The target is a DUF559 domain-containing protein from unclassified Alphaproteobacteria.

Target sequence: MRRARPLAVRNTLETRLWARLRALEGYRFRKASPFRTFTLDFVEHQARLVISLEAGDPGKTRSVHIVRDRLLSEQGYVILRLWRQEADRDLHSAVHRIRQVLADLSADDSL

Starting nanobody, numbered sequentially along the chain: EVQLVESGGGLVQAGGSLRLSCVASGILRPYGALAWYRQPPGNERDWVATIDDGITSYADSVKGRFTVSRDNAKNTLYLQMNSLEPEDTATYYCWDGFRRIWGQGTLVTVSS

Backbone model:
Amino acid sequence: MRRARPLAVRNTLETRLWARLRALEGYRFRKASPFRTFTLDFVEHQARLVISLEAGDPGKTRSVHIVRDRLLSEQGYVILRLWRQEADRDLHSAVHRIRQVLADLSADDSL
Amino acid sequence: EVQLVESGGGLVQAGGSLRLSCVASGILRPYGALAWYRQPPGNERDWVATIDDGITSYADSVKGRFTVSRDNAKNTLYLQMNSLEPEDTATYYCWDGFRRIWGQGTLVTVSS
Repeated sequence: MRRARPLAVRNTLETRLWARLRALEGYRFRKASPFRTFTLDFVEHQARLVISLEAGDPGKTRSVHIVRDRLLSEQGYVILRLWRQEADRDLHSAVHRIRQVLADLSADDSL
Repeated sequence: EVQLVESGGGLVQAGGSLRLSCVASGILRPYGALAWYRQPPGNERDWVATIDDGITSYADSVKGRFTVSRDNAKNTLYLQMNSLEPEDTATYYCWDGFRRIWGQGTLVTVSS
């Protein structure tokens, strides 16, 4: 009988980013949230910010999320797309970018 | 208060072209969807085109004929409309998904 190993050593980009998002004061991020037939990587419903982790070539437009993104936009959500490779290499900059978008959303929301 | 003002509408013959502009009185953010919608006379407002983070998308009825773009230096969203058909007759509205605001609309009439 093979022994299952503990999952304590999994250190994916998703896990590391989630730890940082949970620590942001004043926000209530959710991970792996259902939306219609889709699953959102991360969402903050008060600010209406979705964070979408993207794979593939930055130089080419991807259409795989067109329906999801239009439906989100129609519900007033802003989608911040992070390239997985870049965020994995420099998580601090990715979180900094997220904080800047949140700040901009707060400043413009009162207009 | 940031406002969106559409312009460029008018009367045009079928097969013709028009370019619509949507000028913001404040900065259009580099994130959030910017979109065009249209409301044909007596009908609901329908989605036309979106640009979001450089990714463009179009309703099937306008694909290949319409092009959405933006000029960040001018805080302006554009809709280039080619090969216009009478069914394109509508009031066209600009939508800023970041601020969640609408423009006032510009009328496009396409005659046969």

Every structure and outcome here is a computed prediction, and no affinity has been measured.

What happens if we mutate the nanobody's tyrosine 31 to phenylalanine, in CDR1?

Prediction: Affinity decreases. Tyr31 rests against the target's Val101 and Asp104 and hydrogen bonds to the latter. Phenylalanine keeps the packing and adds target Val78, but has no hydroxyl for the bond, and binder Arg29 stops packing against Asp104. Those losses may matter in this setting. The starting sequence remains the template, the best design so far.

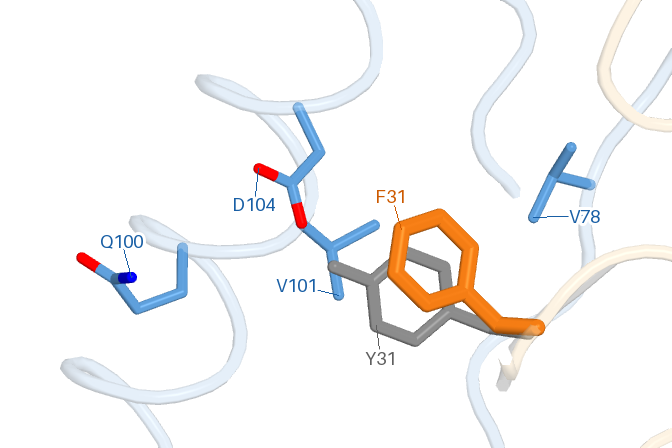
Tyrosine 31 (gray) to phenylalanine (orange), with the target's Val78, Val101 and Asp104 in blue. Throughout, dashed lines are the polar contacts of just the one model drawn; a bond that most other predictions lack is treated as absent in the text.

What about tyrosine 31 to valine together with phenylalanine 98 to tryptophan, in CDR3?

Prediction: This design is expected to be a stronger binder. Trp98 keeps phenylalanine's contacts with target Val78, Asp104, Leu105 and Asp108, reaches Val101 and hydrogen bonds to Asp108. A large ring with an NH group seems suited to this greasy patch edged with acids. Val31 trades target Val101 and Asp104 for Leu80, and binder Arg100 loses a hydrogen bond to the backbone of target Ala47. This design alone cannot divide the credit, and both mutations enter the template.

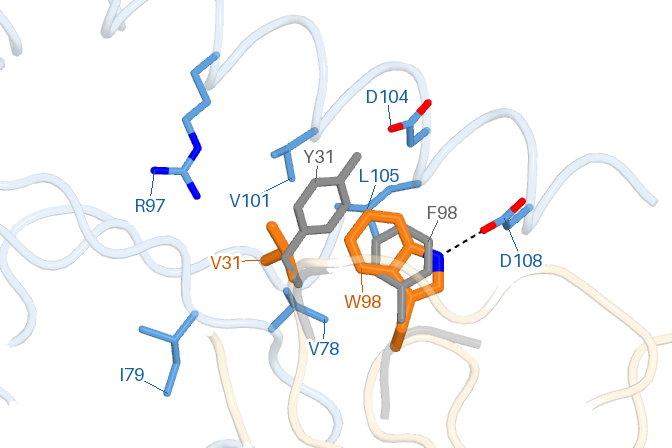
Tyrosine 31 to valine and phenylalanine 98 to tryptophan, near target Val78, Val101, Asp104, Leu105 and Asp108.

How does aspartate 52 to tyrosine, in CDR2, fare?

Prediction: Binding is severely impaired. Asp52 forms a salt bridge with the target's Arg81, and with tyrosine the model finds no reliable way to dock the nanobody. Exchanging a compact acid for a bulky, neutral ring probably costs both charge pairing and fit.

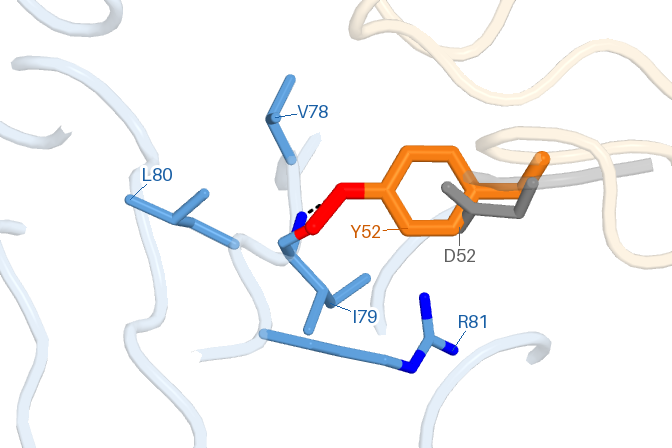
Aspartate 52 to tyrosine, beside target Leu80 and Arg81.

What follows from aspartate 53 to asparagine, in CDR2, plus arginine 100 to glutamine, in CDR3?

Prediction: The pair is much less likely to bind, by the model. Position 53 goes from grazing target Arg81 to grazing Arg97. Gln100 still lies against target Gly76, but loses arginine's salt bridge to Asp109 and moves its hydrogen bond from the backbone of Gly76 to that of Ser73. The nanobody shifts, bringing its Trp95 against target Ser73 and Glu74. Either lost charge could be responsible.

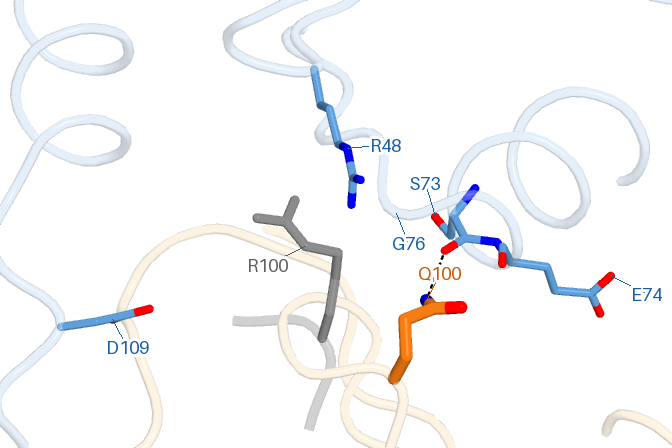
Arginine 100 to glutamine, with target Ser73, Gly76 and Asp109.

In CDR1, what is the effect of arginine 29 to proline with valine 31 to serine?

Prediction: Affinity decreases sharply, and no dependable complex emerges. In the template, Arg29 forms salt bridges with target Asp104 and Asp108, while Val31 touches Leu80. Proline removes the charge and constrains the loop, and serine is a poor partner for leucine, so both are suspects.

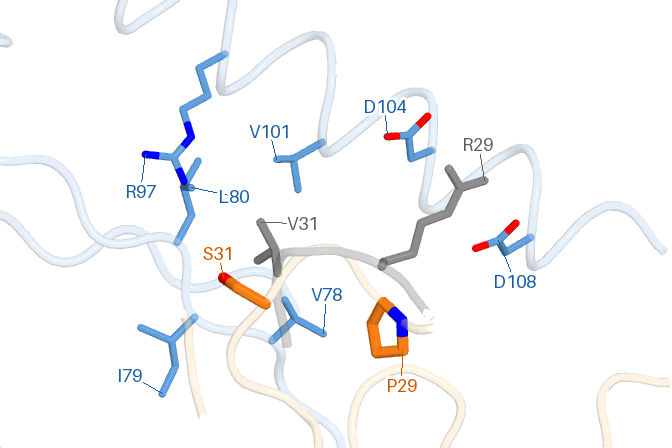
Arginine 29 to proline and valine 31 to serine, overlaid on the template's pose near target Leu80, Asp104 and Asp108.

What does tryptophan 98 to tyrosine do?

Prediction: The model expects a far weaker binder and cannot place it confidently. Tyrosine is also aromatic and can donate a hydrogen bond, but it may not cover target Val78, Val101 and Leu105 while reaching Asp108 as tryptophan does. Size is unlikely to be the whole story, since the starting design docks with phenylalanine here, albeit alongside Tyr31.

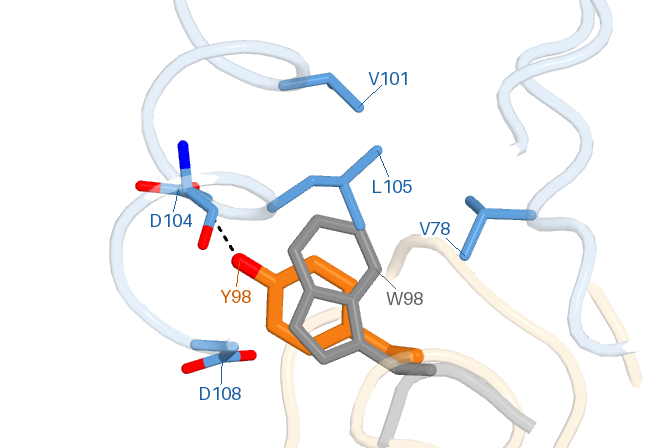
Tryptophan 98 to tyrosine, among target Val78, Val101, Leu105 and Asp108.

And tryptophan 98 to lysine?

Prediction: This mutation is highly damaging, leaving no credible binding mode. Lysine could in principle pair with target Asp104 or Asp108, but its thin, flexible chain offers little cover for Val78, Val101 and Leu105. Charge apparently cannot replace the broad ring.

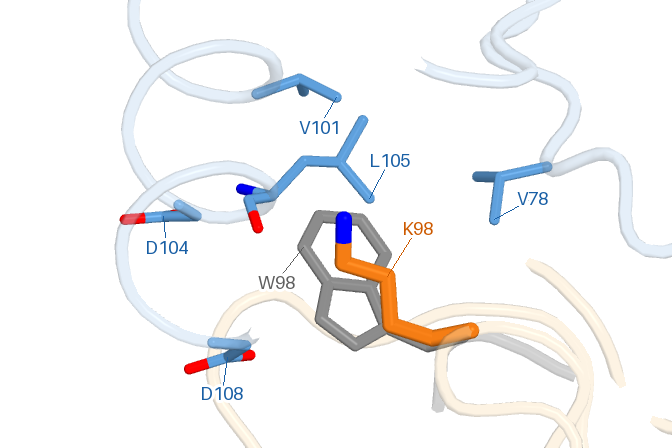
Tryptophan 98 to lysine, overlaid on the template's pose among target Val78, Asp104, Leu105 and Asp108.

How does the nanobody respond to arginine 29 to lysine combined with glycine 97 to lysine, in CDR3?

Prediction: It becomes much less likely to bind, with no settled position on the target. Lys29 retains the charge that faces target Asp104 and Asp108. Gly97 only brushes target Ser73 and Val78, but a long side chain there might crowd the interface or distort the loop. That is plausible, though neither mutation is tested alone.

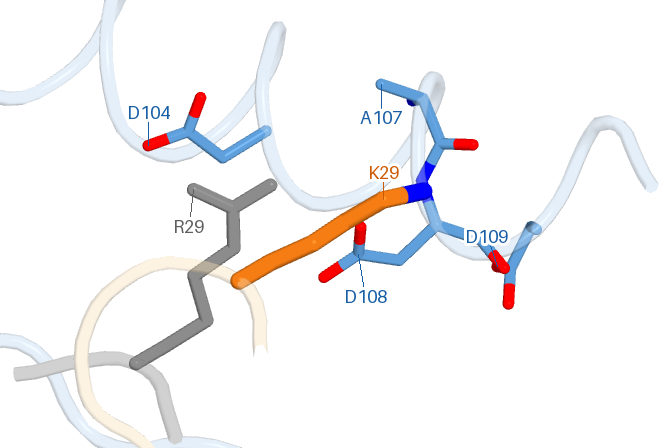
Arginine 29 to lysine, overlaid on the template's pose beside target Asp104 and Asp108.

What comes of arginine 29 to histidine?

Prediction: The mutation is tolerated, with little change in expected affinity. His29 packs against target Asp104 and hydrogen bonds to it, but arginine's salt bridges are gone. Binder Val31 also loses touch with target Leu80, and binder Arg99 loses its salt bridge to Asp108. A polar contact thus seems enough at position 29. With no gain, the template keeps arginine.

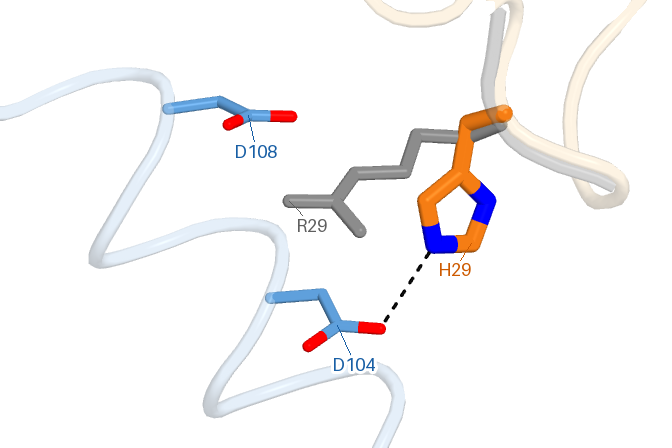
Arginine 29 to histidine, facing target Asp104 and Asp108.

What if we mutate arginine 100 to glycine?

Prediction: Affinity falls steeply, and the docking becomes uncertain. Arg100 lies against target Gly76, hydrogen bonds to its backbone and pairs with Asp109. Glycine removes the side chain and may loosen the loop. Arginine appears valuable here despite sitting close to the like charge of target Arg48.

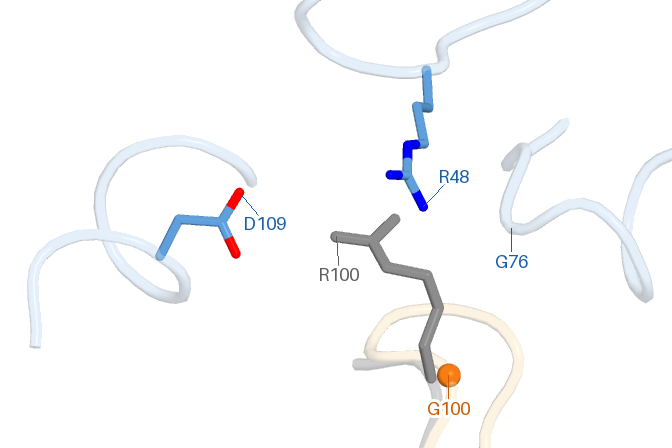
Arginine 100 to glycine, overlaid on the template's pose near target Arg48, Gly76 and Asp109.

In CDR2, how do aspartate 53 to threonine and serine 57 to methionine fare together?

Prediction: They strongly impair binding. Where Asp53 grazes target Arg81, Thr53 skims Ile79, Arg81 and Arg97. Met57 keeps serine's contact with target Ile66 and adds Asp69, and the nanobody shifts. The extra contacts don't explain the decline, which might reflect losing an acid near arginines or adding bulk at position 57.

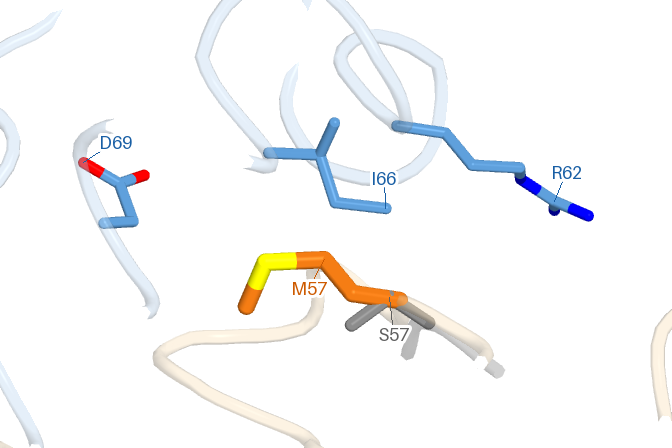
Serine 57 to methionine, with target Arg62, Ile66 and Asp69.

What happens with valine 31 to tyrosine, restoring the original residue?

Prediction: Affinity stays about the same. Tyr31 keeps the contact with target Leu80 and adds Val101, without recovering its hydrogen bond to Asp104. This design differs from the start only by Trp98, which points to tryptophan as the source of the earlier gain. Valine stays in the template.

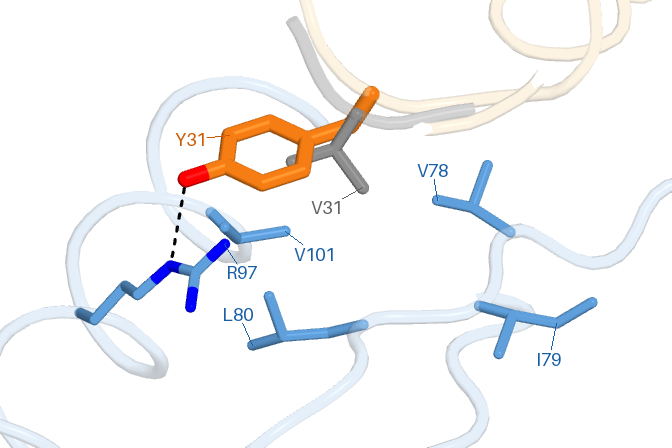
Valine 31 to tyrosine, near target Leu80 and Val101.

What is the effect of isoleucine 55 to leucine, in CDR2?

Prediction: The mutation is advantageous. Ile55 packs against the target's Arg81, and leucine keeps that contact while also reaching Trp83. The two side chains are the same size, but leucine branches farther from the backbone, which probably helps it meet the aromatic ring. Leu55 joins the template.

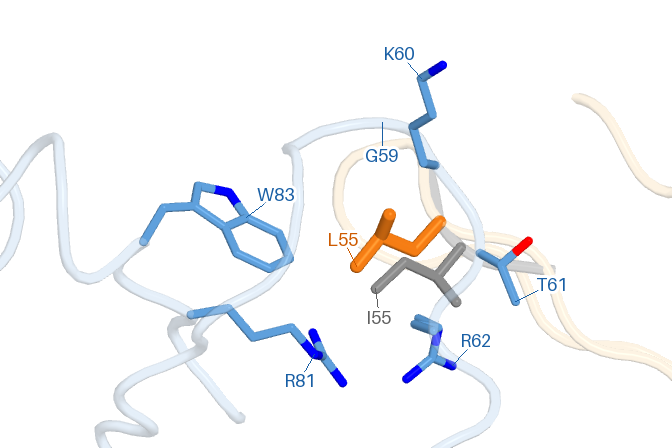
Isoleucine 55 to leucine, beside target Arg81 and Trp83.

What about aspartate 53 to isoleucine alongside serine 57 to valine?

Prediction: A much weaker binder is expected, with no trustworthy complex. In the current template, Asp53 forms a salt bridge with target Arg97, which isoleucine cannot make. Valine might seem a reasonable neighbor for target Ile66, but any effect of its own is hidden in the pair.

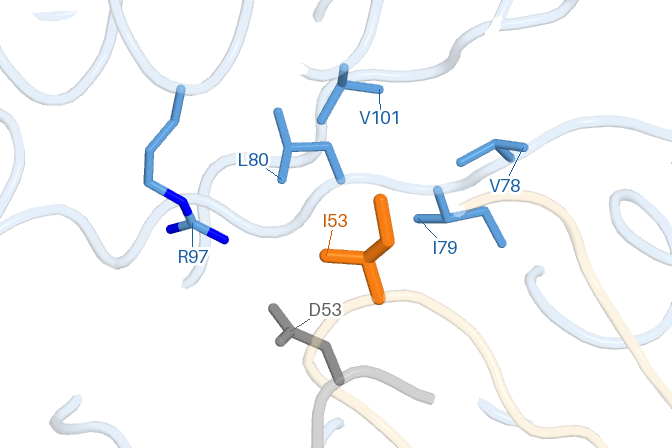
Aspartate 53 to isoleucine, near target Leu80, Arg97 and Val101.

How does arginine 99 to tyrosine, in CDR3, turn out?

Prediction: Binding is greatly impaired, and the model cannot settle on an arrangement. Tyrosine removes Arg99's salt bridge to target Asp108. Yet the His29 design loses that bridge without apparent harm, so the nearby positive charge or arginine's flexible shape may matter more than the bridge itself.

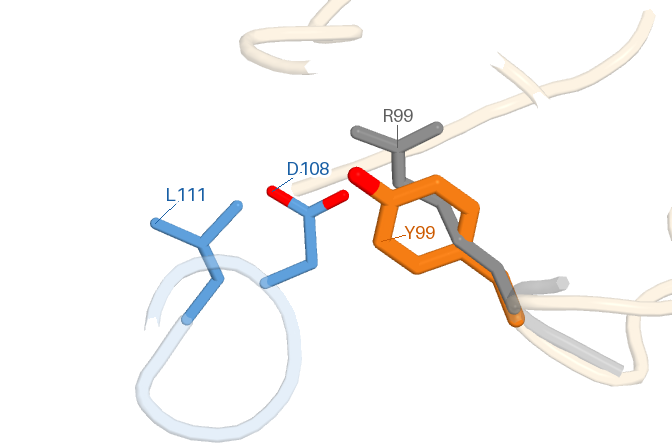
Arginine 99 to tyrosine, overlaid on the template's pose by target Asp108 and Leu111.

What does valine 31 to arginine do?

Prediction: The design is far less likely to bind, and no convincing complex forms in the model. Val31 rests on target Leu80. Arginine would bring a long, charged chain to this hydrophobic spot, near the target's own Arg97. Since tyrosine fits, charge is a likelier problem than bulk.

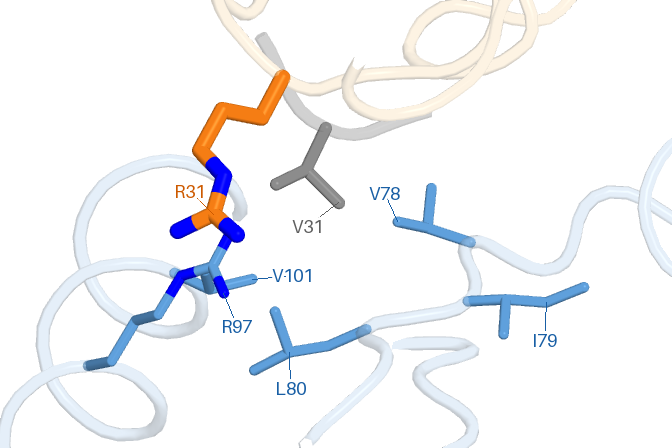
Valine 31 to arginine, overlaid on the template's pose near target Leu80, Arg97 and Val101.

What follows from aspartate 53 to glycine plus leucine 55 to glycine?

Prediction: Affinity drops heavily, with no reliable placement. The mutations strip away the side chains that pair with target Arg97 and pack against Arg81 and Trp83. The glycines may also make CDR2 floppier, and these effects cannot be separated.

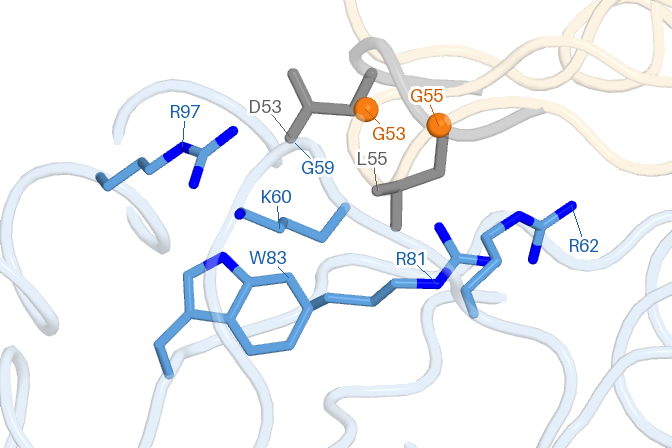
Aspartate 53 and leucine 55 to glycine, overlaid on the template's pose near target Arg81, Trp83 and Arg97.

How about glycine 32 to lysine, in CDR1, with serine 57 to asparagine?

Prediction: The combination is severely damaging, and the binding mode is left unresolved. Gly32 lightly touches target Val78, and Ser57 sits against Ile66. Both replacements put larger polar groups beside hydrophobic residues, and either could disturb the fit.

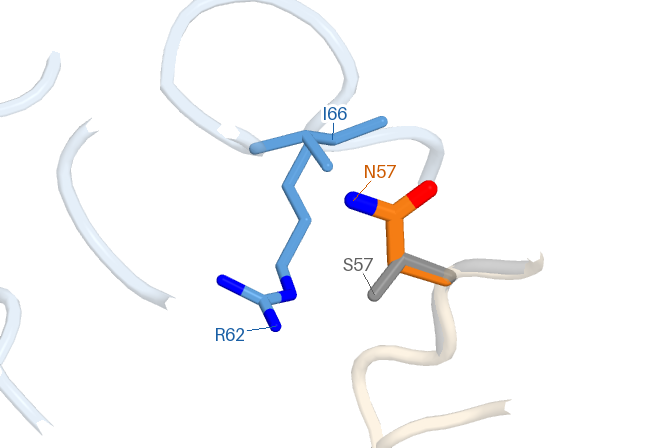
Serine 57 to asparagine, with target Arg62 and Ile66.

What happens with aspartate 53 to phenylalanine?

Prediction: The nanobody is expected to bind far more weakly and has no well-defined position. A neutral ring cannot keep the salt bridge to target Arg97. This mutation stands alone, so it supports a preference for aspartate that the paired mutations only suggest, though added bulk may contribute.

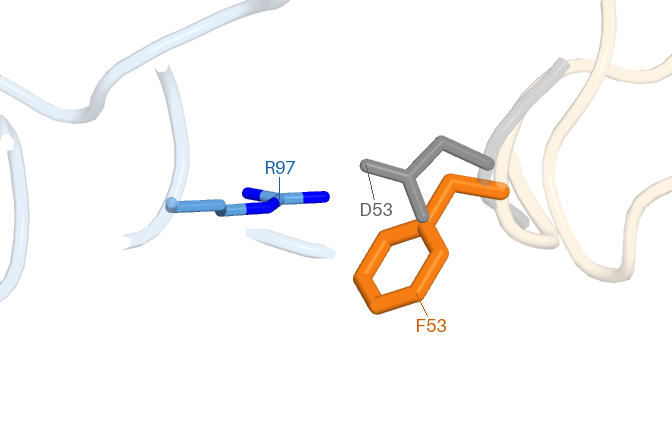
Aspartate 53 to phenylalanine, overlaid on the template's pose beside target Arg97.

The best design overall carries tyrosine 31 to valine, isoleucine 55 to leucine and phenylalanine 98 to tryptophan. It is predicted to bind more strongly than the start, and its interface is modelled with confidence.

Final sequence: EVQLVESGGGLVQAGGSLRLSCVASGILRPVGALAWYRQPPGNERDWVATIDDGLTSYADSVKGRFTVSRDNAKNTLYLQMNSLEPEDTATYYCWDGWRRIWGQGTLVTVSS

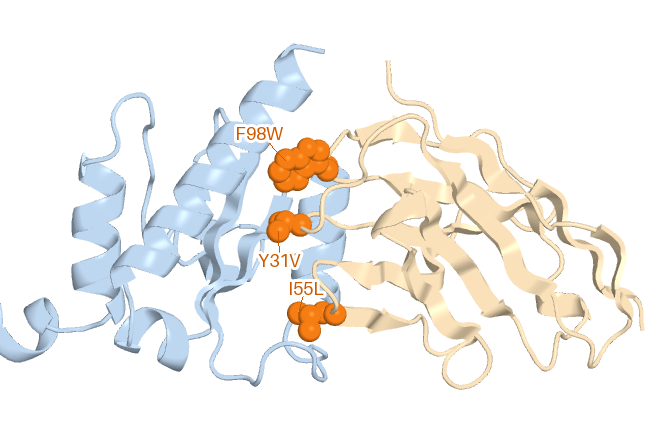
The final complex, with the target pale blue, the nanobody pale orange and the side chains that differ from the start as orange spheres.

For this target, the predictions favor tryptophan at binder position 98, covering the target's Val78, Val101 and Leu105 and hydrogen bonding to Asp108. They also favor leucine at 55, against target Arg81 and Trp83. Alongside Trp98, position 31 accepts valine or tyrosine on target Leu80.

Around this packing, the model prefers complementary charges: binder Asp52 and Asp53 opposite target Arg81 and Arg97, and binder Arg99 opposite Asp108. Binder Arg100 is worth keeping against target Gly76, although its salt bridge to Asp109 is absent from the final model. Position 29 takes arginine or histidine beside target Asp104. The nanobody's Tyr37, Trp47 and Trp95 also contact target Glu74, Arg70 and Ser73, respectively, but are never varied.

The predictions argue against aromatic rings at binder positions 52, 53 and 99, arginine at 31, tyrosine or lysine at 98, and glycine at 100. Keeping the binder's Gly32, Ser57 and Gly97 small also looks prudent, though that evidence comes only from paired mutations.